Designing a minibinder against Arp2/3 complex subunit 5

The target was subunit 5 of the actin-related protein 2/3 complex, the assembly that nucleates branched actin filaments. Its site was a helical surface, part greasy and part polar, bordered by loops.

Target sequence: MSWRKIDIDQYDEDAYTEDEILAEFEAGLSPEHVISSSQTRSVDVRNLLTKGDLNTALTRALEDPPYGRNLDTAKAESTKTVTEVLNLFRASDISQVVKSLSCDQQDILMKYLYAGLSKPELYNSSVLLTWHEKLTEVAGTGSIVRVMTDKRTVF

Starting binder, 89 residues: GDDDDDDKEDLEEKLKRFARVLRQVARELARDRKKDGDDAEKVDRIVRRLKPVFHYFIYPFSSGYPDSPDGAFEVFVKAIYKIARIRHQ

Predicted starting complex, target first:
Amino acid sequence: MSWRKIDIDQYDEDAYTEDEILAEFEAGLSPEHVISSSQTRSVDVRNLLTKGDLNTALTRALEDPPYGRNLDTAKAESTKTVTEVLNLFRASDISQVVKSLSCDQQDILMKYLYAGLSKPELYNSSVLLTWHEKLTEVAGTGSIVRVMTDKRTVF
Amino acid sequence: GDDDDDDKEDLEEKLKRFARVLRQVARELARDRKKDGDDAEKVDRIVRRLKPVFHYFIYPFSSGYPDSPDGAFEVFVKAIYKIARIRHQ
């Protein structure tokens, strides 16, 4: 069924192009899908934490970050999930953990660090600042620049 | 464990090191601005994203953004230094 062929001129010129609309549909960007994925990810992380597998829990928590608009609930749940994992690592292990992450995972983690630091009433800023320092030593300040200039956000 | 000693490290000291990192980022963006004509939008985005981080700690930059991209990060860097002291002068 081809709902995806849409006359762009019928909608405002600033509206989505046909390719953008099709990509959004095929990516499953509906709020319900994103919320469901965030809930599944949270459950998977909790199970991994129960097994004591902190490293896999972290990489699972960083998957499929909820970048879309109007996804505040999914974004808050994802930030909570990531920060809960971060709280469980020993400070002496953080540098090794960060070195094991890919460049993309390091940038995603950096996004969550700033999301958590912006809400000190909810999250332990001292822990997040320690992770930020160790991540910066490994990934460099270039990661911060990329994260701060990227249009896609987790908050 | 030894994590407790690291966790007890003074938050002020962690904030001072954080501020040093953000000052480095500001210097890098100043160099990149000379290379790229869209620096103003990038600085505005960075300022907007850092403001919630420091809104909790420092009021001075909440009165608005500098008119130029070069000044916006210096405002945030100065705000970070104020957080790192805990006691304002």

The structures and binding effects described here may be plausible, but all were computed and none measured. Each design made substitutions in the parent, the best binder up to that point.

1. The first design combined D3L, I46E, R49S and Y56S. Binder Asp3 had no steady contact, Ile46 lay against target Met148 and Thr149, Arg49 hydrogen-bonded to the target backbone at Val147, Met148 and Asp150, and Tyr56 touched target Pro120. The model said these substitutions greatly weakened the interface, leaving no reliable pose. Burying a charge while removing backbone bonds may have been too costly.

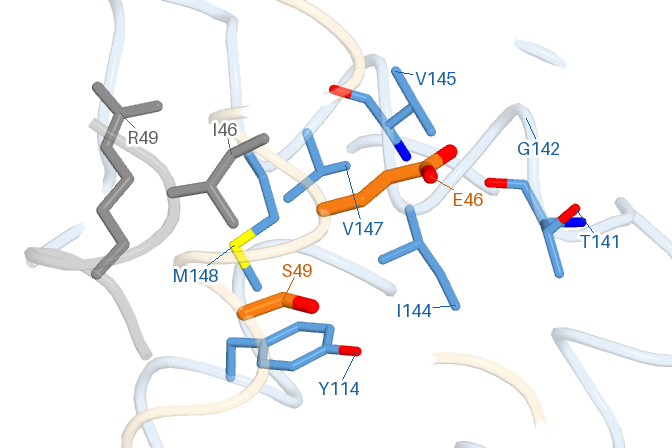
R49S and I46E overlaid on the parent's pose near target Val147 and Met148, with old side chains gray, new ones orange and target residues blue. The close-ups each come from a single predicted structure, whose polar contacts are dashed; the text counts only contacts that most of the models share.

2. F18I and E28A came next. Binder Phe18 sat among target Tyr114, Leu117, Leu129 and His132, while Glu28 hydrogen-bonded to target Thr141. The predicted effect on binding was a severe impairment, with no dependable placement. Isoleucine probably could not fill the ring's space, though the lost hydrogen bond may also have mattered.

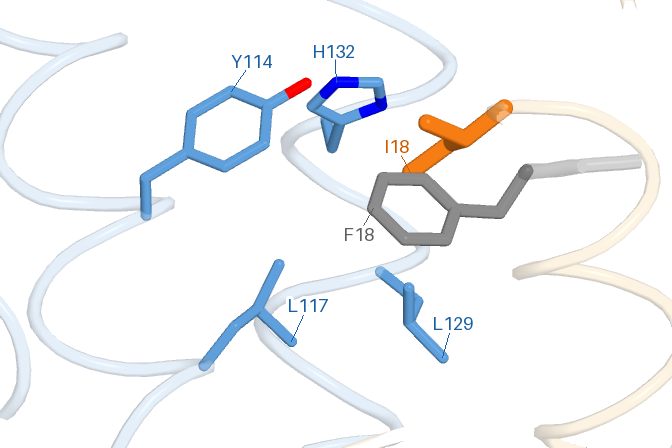
F18I overlaid on the parent's pose among target Tyr114, Leu117, Leu129 and His132.

3. This design carried D2G, K14R, L15K and F18Y. Binder Asp2 had no lasting contact, Lys14 hydrogen-bonded to target Ser126 and Thr130, and Leu15 and Phe18 both touched target Leu129. The computed outcome was a large loss of binding, and the pose became uncertain. An added hydroxyl or charge may have suited this greasy patch poorly.

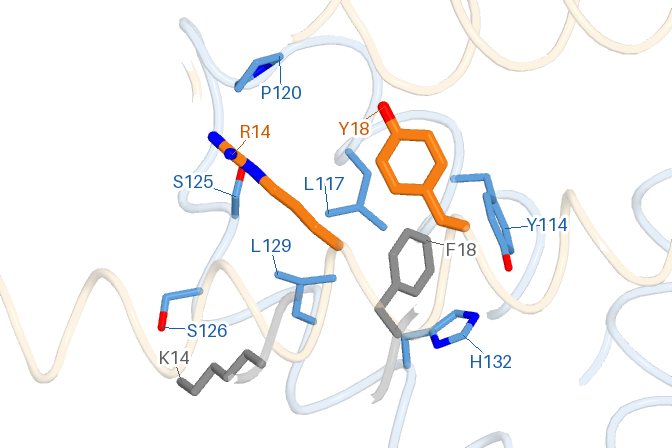
F18Y and K14R overlaid on the parent's pose near target Tyr114, Ser126 and Leu129.

4. D6A changed a binder residue with no steady contact, and R45K replaced an arginine bonded to the backbone of target Thr149. The pair left the predicted hold about as it was, and the parent stayed. Lys45 only grazed target Met148 and Lys151, suggesting that the arginine's bond was dispensable here.

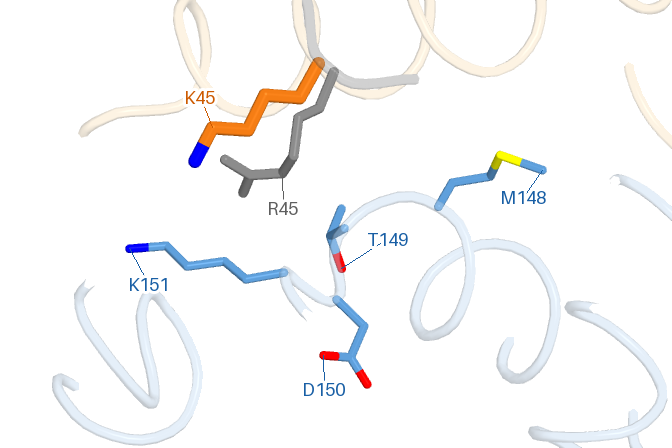
R45K beside target Met148, Thr149, Asp150 and Lys151.

5. D6E, L11E, F18E and P52L were tried together. Binder Asp6 was off the interface, Leu11 touched target Ser126, Phe18 filled its pocket, and Pro52 brushed target Ser118. The model said the interface was much weaker and could not place the binder reliably. A carboxylate in the largely nonpolar pocket was a likely contributor.

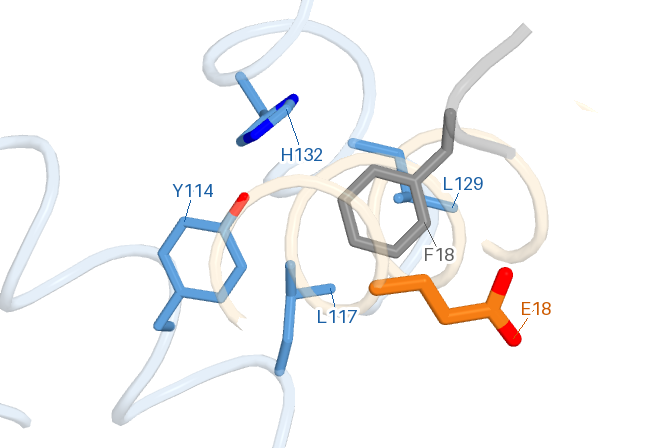
F18E overlaid on the parent's pose among target Tyr114, Leu117, Leu129 and His132.

6. D3I altered the binder's noncontacting Asp3, and L15D replaced the leucine against target Leu129. The forecast for binding was a major impairment, without a trustworthy pose. Aspartate is costly to strip of water, which may have told against it beside a leucine.

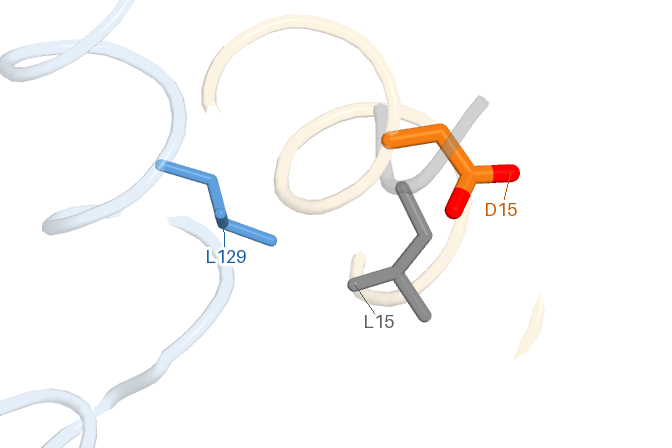
L15D overlaid on the parent's pose next to target Leu129.

7. Next were L11Q, K14P, L50M and V53T. Binder Leu11 and Lys14 met target Ser126, Leu50 touched target Tyr114 and Met148, and Val53 touched target Leu117 and Ser118. The predicted outcome was a steep loss of binding, with no settled pose. Proline was one suspect, since it disrupts helices and cannot make lysine's hydrogen bonds.

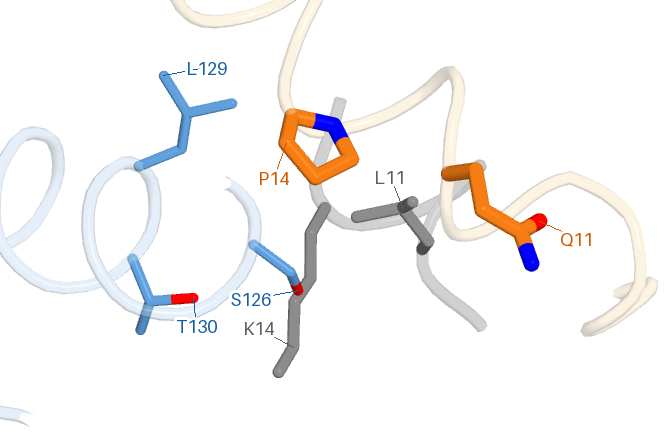
K14P and L11Q near target Ser126, Leu129 and Thr130.

8. L15S shortened the binder side chain on target Leu129, while H88N changed a residue with no steady contact. They left the modelled hold far tighter, and this design became the parent. Ser15 only skimmed target Leu129, but binder Phe57 now packed there, and binder Leu50 lost target Tyr114. A small, uncharged residue may have let the helices settle differently, although neither substitution was tested alone.

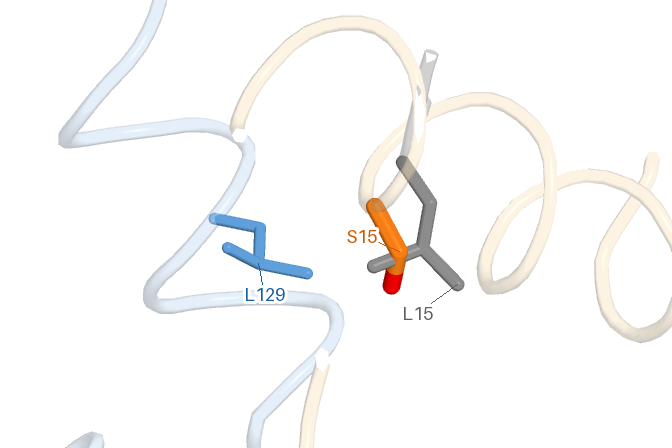
L15S beside target Leu129, with the old binder overlaid on the new pose.

9. This design combined V25Q, D32V, E41F and D44K. Binder Val25 touched target Thr141 and Ile144, Asp32 grazed target Val145, and Glu41 and Asp44 had no steady partners. The model said the set strengthened the interface, and all four were carried forward. Gln25 and Val32 packed against target Val145, Phe41 and Lys44 reached target Glu13, and binder Arg48 gained a salt bridge to target Asp14. Binder Glu28 traded its bond to target Thr141 for contact with Gly142. Removing acids near an acidic loop plausibly helped, as did covering more nonpolar surface.

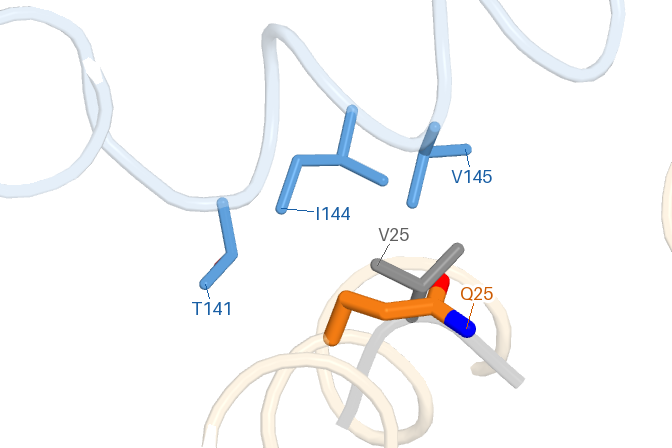
V25Q against target Thr141, Ile144 and Val145.

10. S15D, K44Q, R45K and I46V followed. Binder Ser15 skimmed target Leu129, Lys44 touched target Glu13, and Arg45 and Ile46 both met target Thr149. The prediction was a heavy impairment of binding, with no credible pose. R45K had been tolerated earlier, so suspicion fell on the others, including another aspartate at position 15.

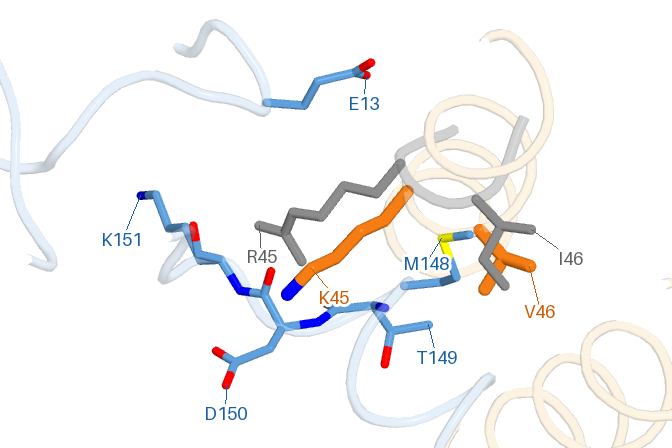
R45K and I46V overlaid on the parent's pose near target Met148, Thr149 and Lys151.

11. F41Y and V53T each introduced a hydroxyl. Binder Phe41 had rested on target Glu13, and Val53 on target Tyr114 and Leu117. The computed outcome was a large loss of binding. Both new residues made only glancing contact, and binder Arg48 lost its salt bridge to target Asp14. Threonine matches valine's shape, so its polarity may have been the trouble, though the tyrosine could share the blame.

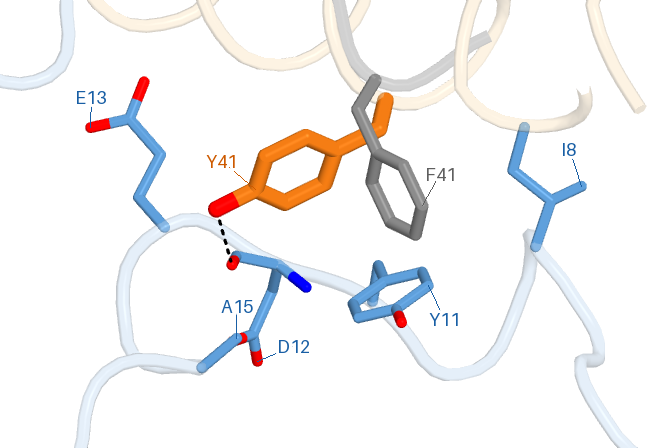
F41Y near target Tyr11, Glu13 and Ala15.

12. This design made K14H, F18L, V21Q and R49V. Binder Lys14 bonded to target Ser126 and Thr130, Phe18 occupied its pocket, Val21 brushed target Thr136, and Arg49 gripped the target backbone. The changes left the expected hold far looser and the pose unresolved. Shortening three well-connected side chains at once probably removed too much.

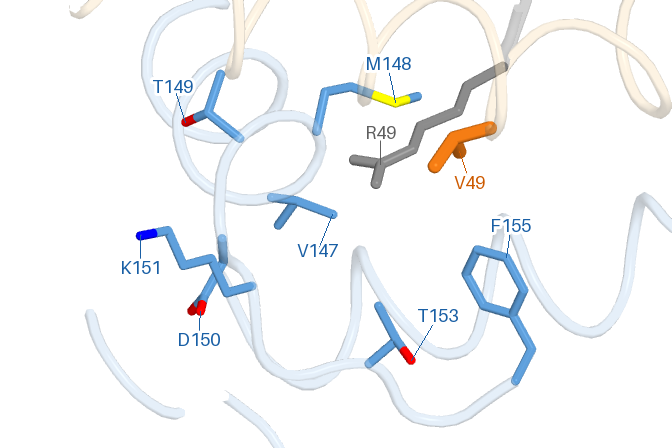
R49V near target Val147, Met148, Asp150 and Phe155.

13. F18E, L29E, K42R and R49Y came together. Besides the pocket-filling Phe18 and backbone-binding Arg49, they replaced binder Leu29, lightly touching target Val145, and Lys42, on target Thr149. The model said they weakened the interface drastically, and offered no convincing pose. Both glutamates would have faced greasy surfaces, and tyrosine could hardly reproduce arginine's several hydrogen bonds.

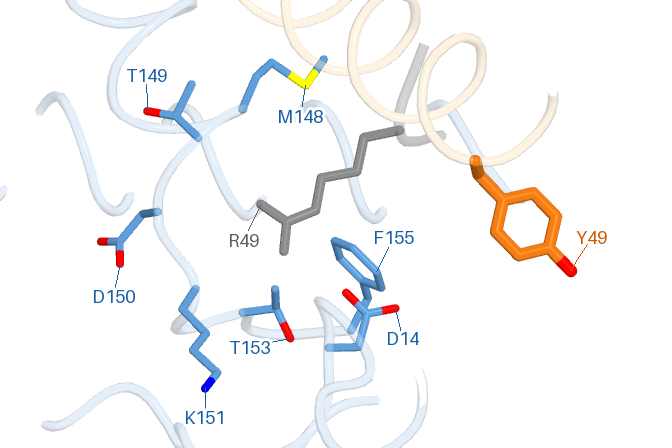
R49Y overlaid on the parent's pose near target Met148, Asp150 and Phe155.

14. K14E and F18Q replaced the binder lysine bonded to target Ser126 and Thr130 and the ring beside target Leu129. The predicted effect on binding was a severe impairment, with the binder's position in doubt. Glutamate cannot donate lysine's hydrogen bonds, and glutamine likely filled the pocket poorly.

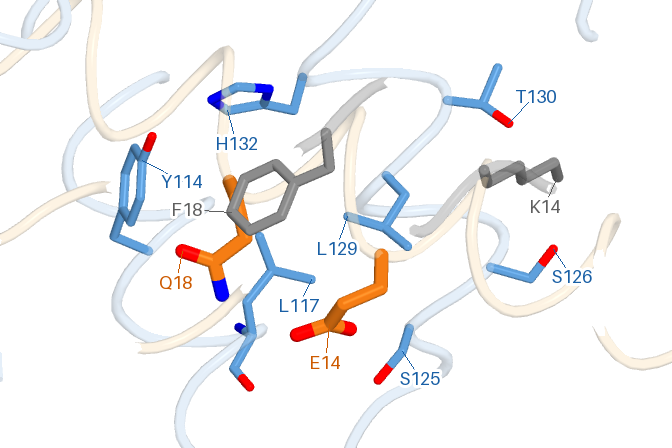
F18Q and K14E overlaid on the parent's pose near target Ser126, Leu129 and Thr130.

15. I46A trimmed the binder residue on target Met148 and Thr149, and F57W enlarged the ring on target Leu117, Ser125 and Leu129. The modelled outcome was a loss of binding. Trp57 added a backbone bond to target Leu117 and contact with Pro120, but Ala46 lost target Thr149 and binder Gln25 lost target Thr141 and Val145. The lost packing apparently outweighed the gains.

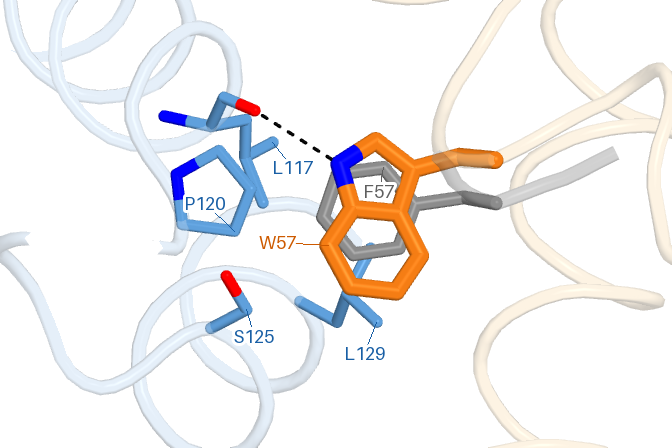
F57W among target Leu117, Pro120, Ser125 and Leu129.

16. L29A and K42I changed binder Leu29, which grazed target Val145, and Lys42, which lay on target Thr149. They left the predicted hold looser than the parent's. Both new side chains packed against the same partners, so the contacts did not explain the decline.

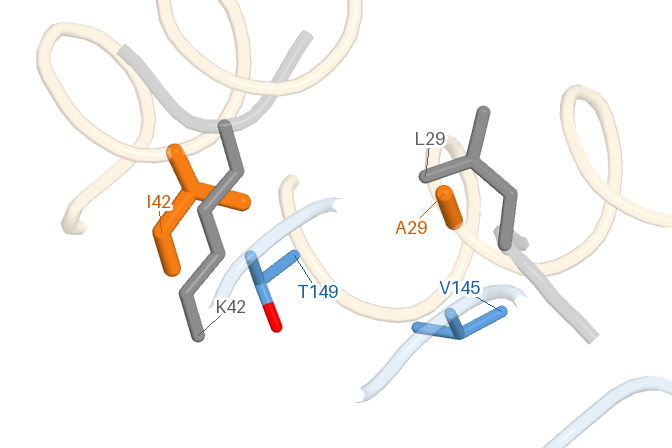
K42I and L29A beside target Thr149 and Val145.

17. R48K and R49S replaced neighboring binder arginines, the first salt-bridged to target Glu13 and Asp14, the second bonded to the target backbone. The model said the pair greatly weakened the interface. The pose shifted, Lys48 found no steady partner, and Ser49 only brushed target Met148 and Phe155. Arginine's reach and multiple hydrogen-bond donors probably mattered at one or both positions.

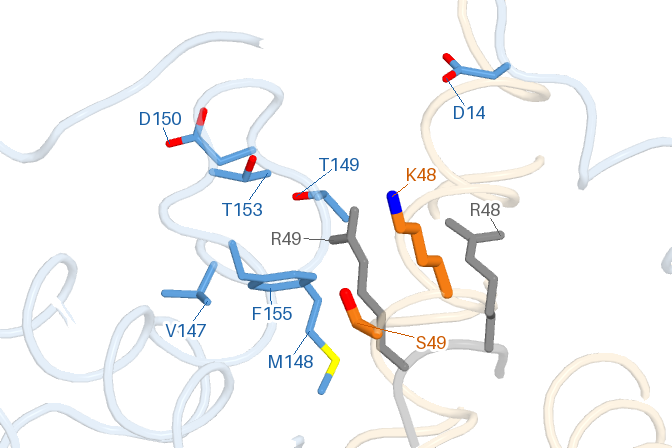
R49S and R48K near target Asp14, Met148, Asp150 and Phe155.

The best overall was design 9, carrying L15S, V25Q, D32V, E41F, D44K and H88N. It was predicted to bind far better than the starting binder, with a confidently modelled interface.

Final binder: GDDDDDDKEDLEEKSKRFARVLRQQARELARVRKKDGDDAFKVKRIVRRLKPVFHYFIYPFSSGYPDSPDGAFEVFVKAIYKIARIRNQ

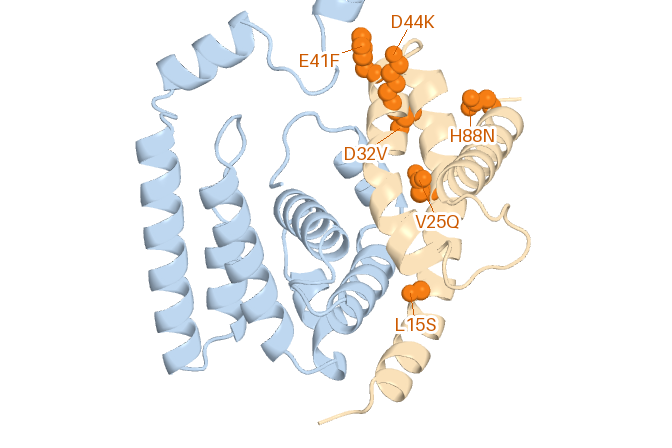
The final complex, with the target pale blue, the binder pale orange and side chains that differ from the start shown as orange spheres.

Because substitutions always came in groups, the lessons for single positions remain inferences. The predictions favored a nonpolar center: binder Phe18 among target Tyr114, Leu117, Leu129 and His132, supported by Val53 and Phe57, with binder Ile46 on target Met148 and Thr149. Around it they favored hydrogen-bond donors, namely binder Lys14 at target Ser126 and Thr130, and binder Arg49 along the target backbone at Val147, Met148 and Asp150.

At the edges, the preferred binder had a small, neutral Ser15, Gln25 and Val32 covering target Val145, and Phe41, Lys44 and Arg48 facing target Glu13 and Asp14. The predictions argued against charge at binder position 15, threonine at 53, acids facing the target's greasy patches or acidic loop, and any of the tested replacements for binder Lys14, Phe18, Ile46 or Arg49.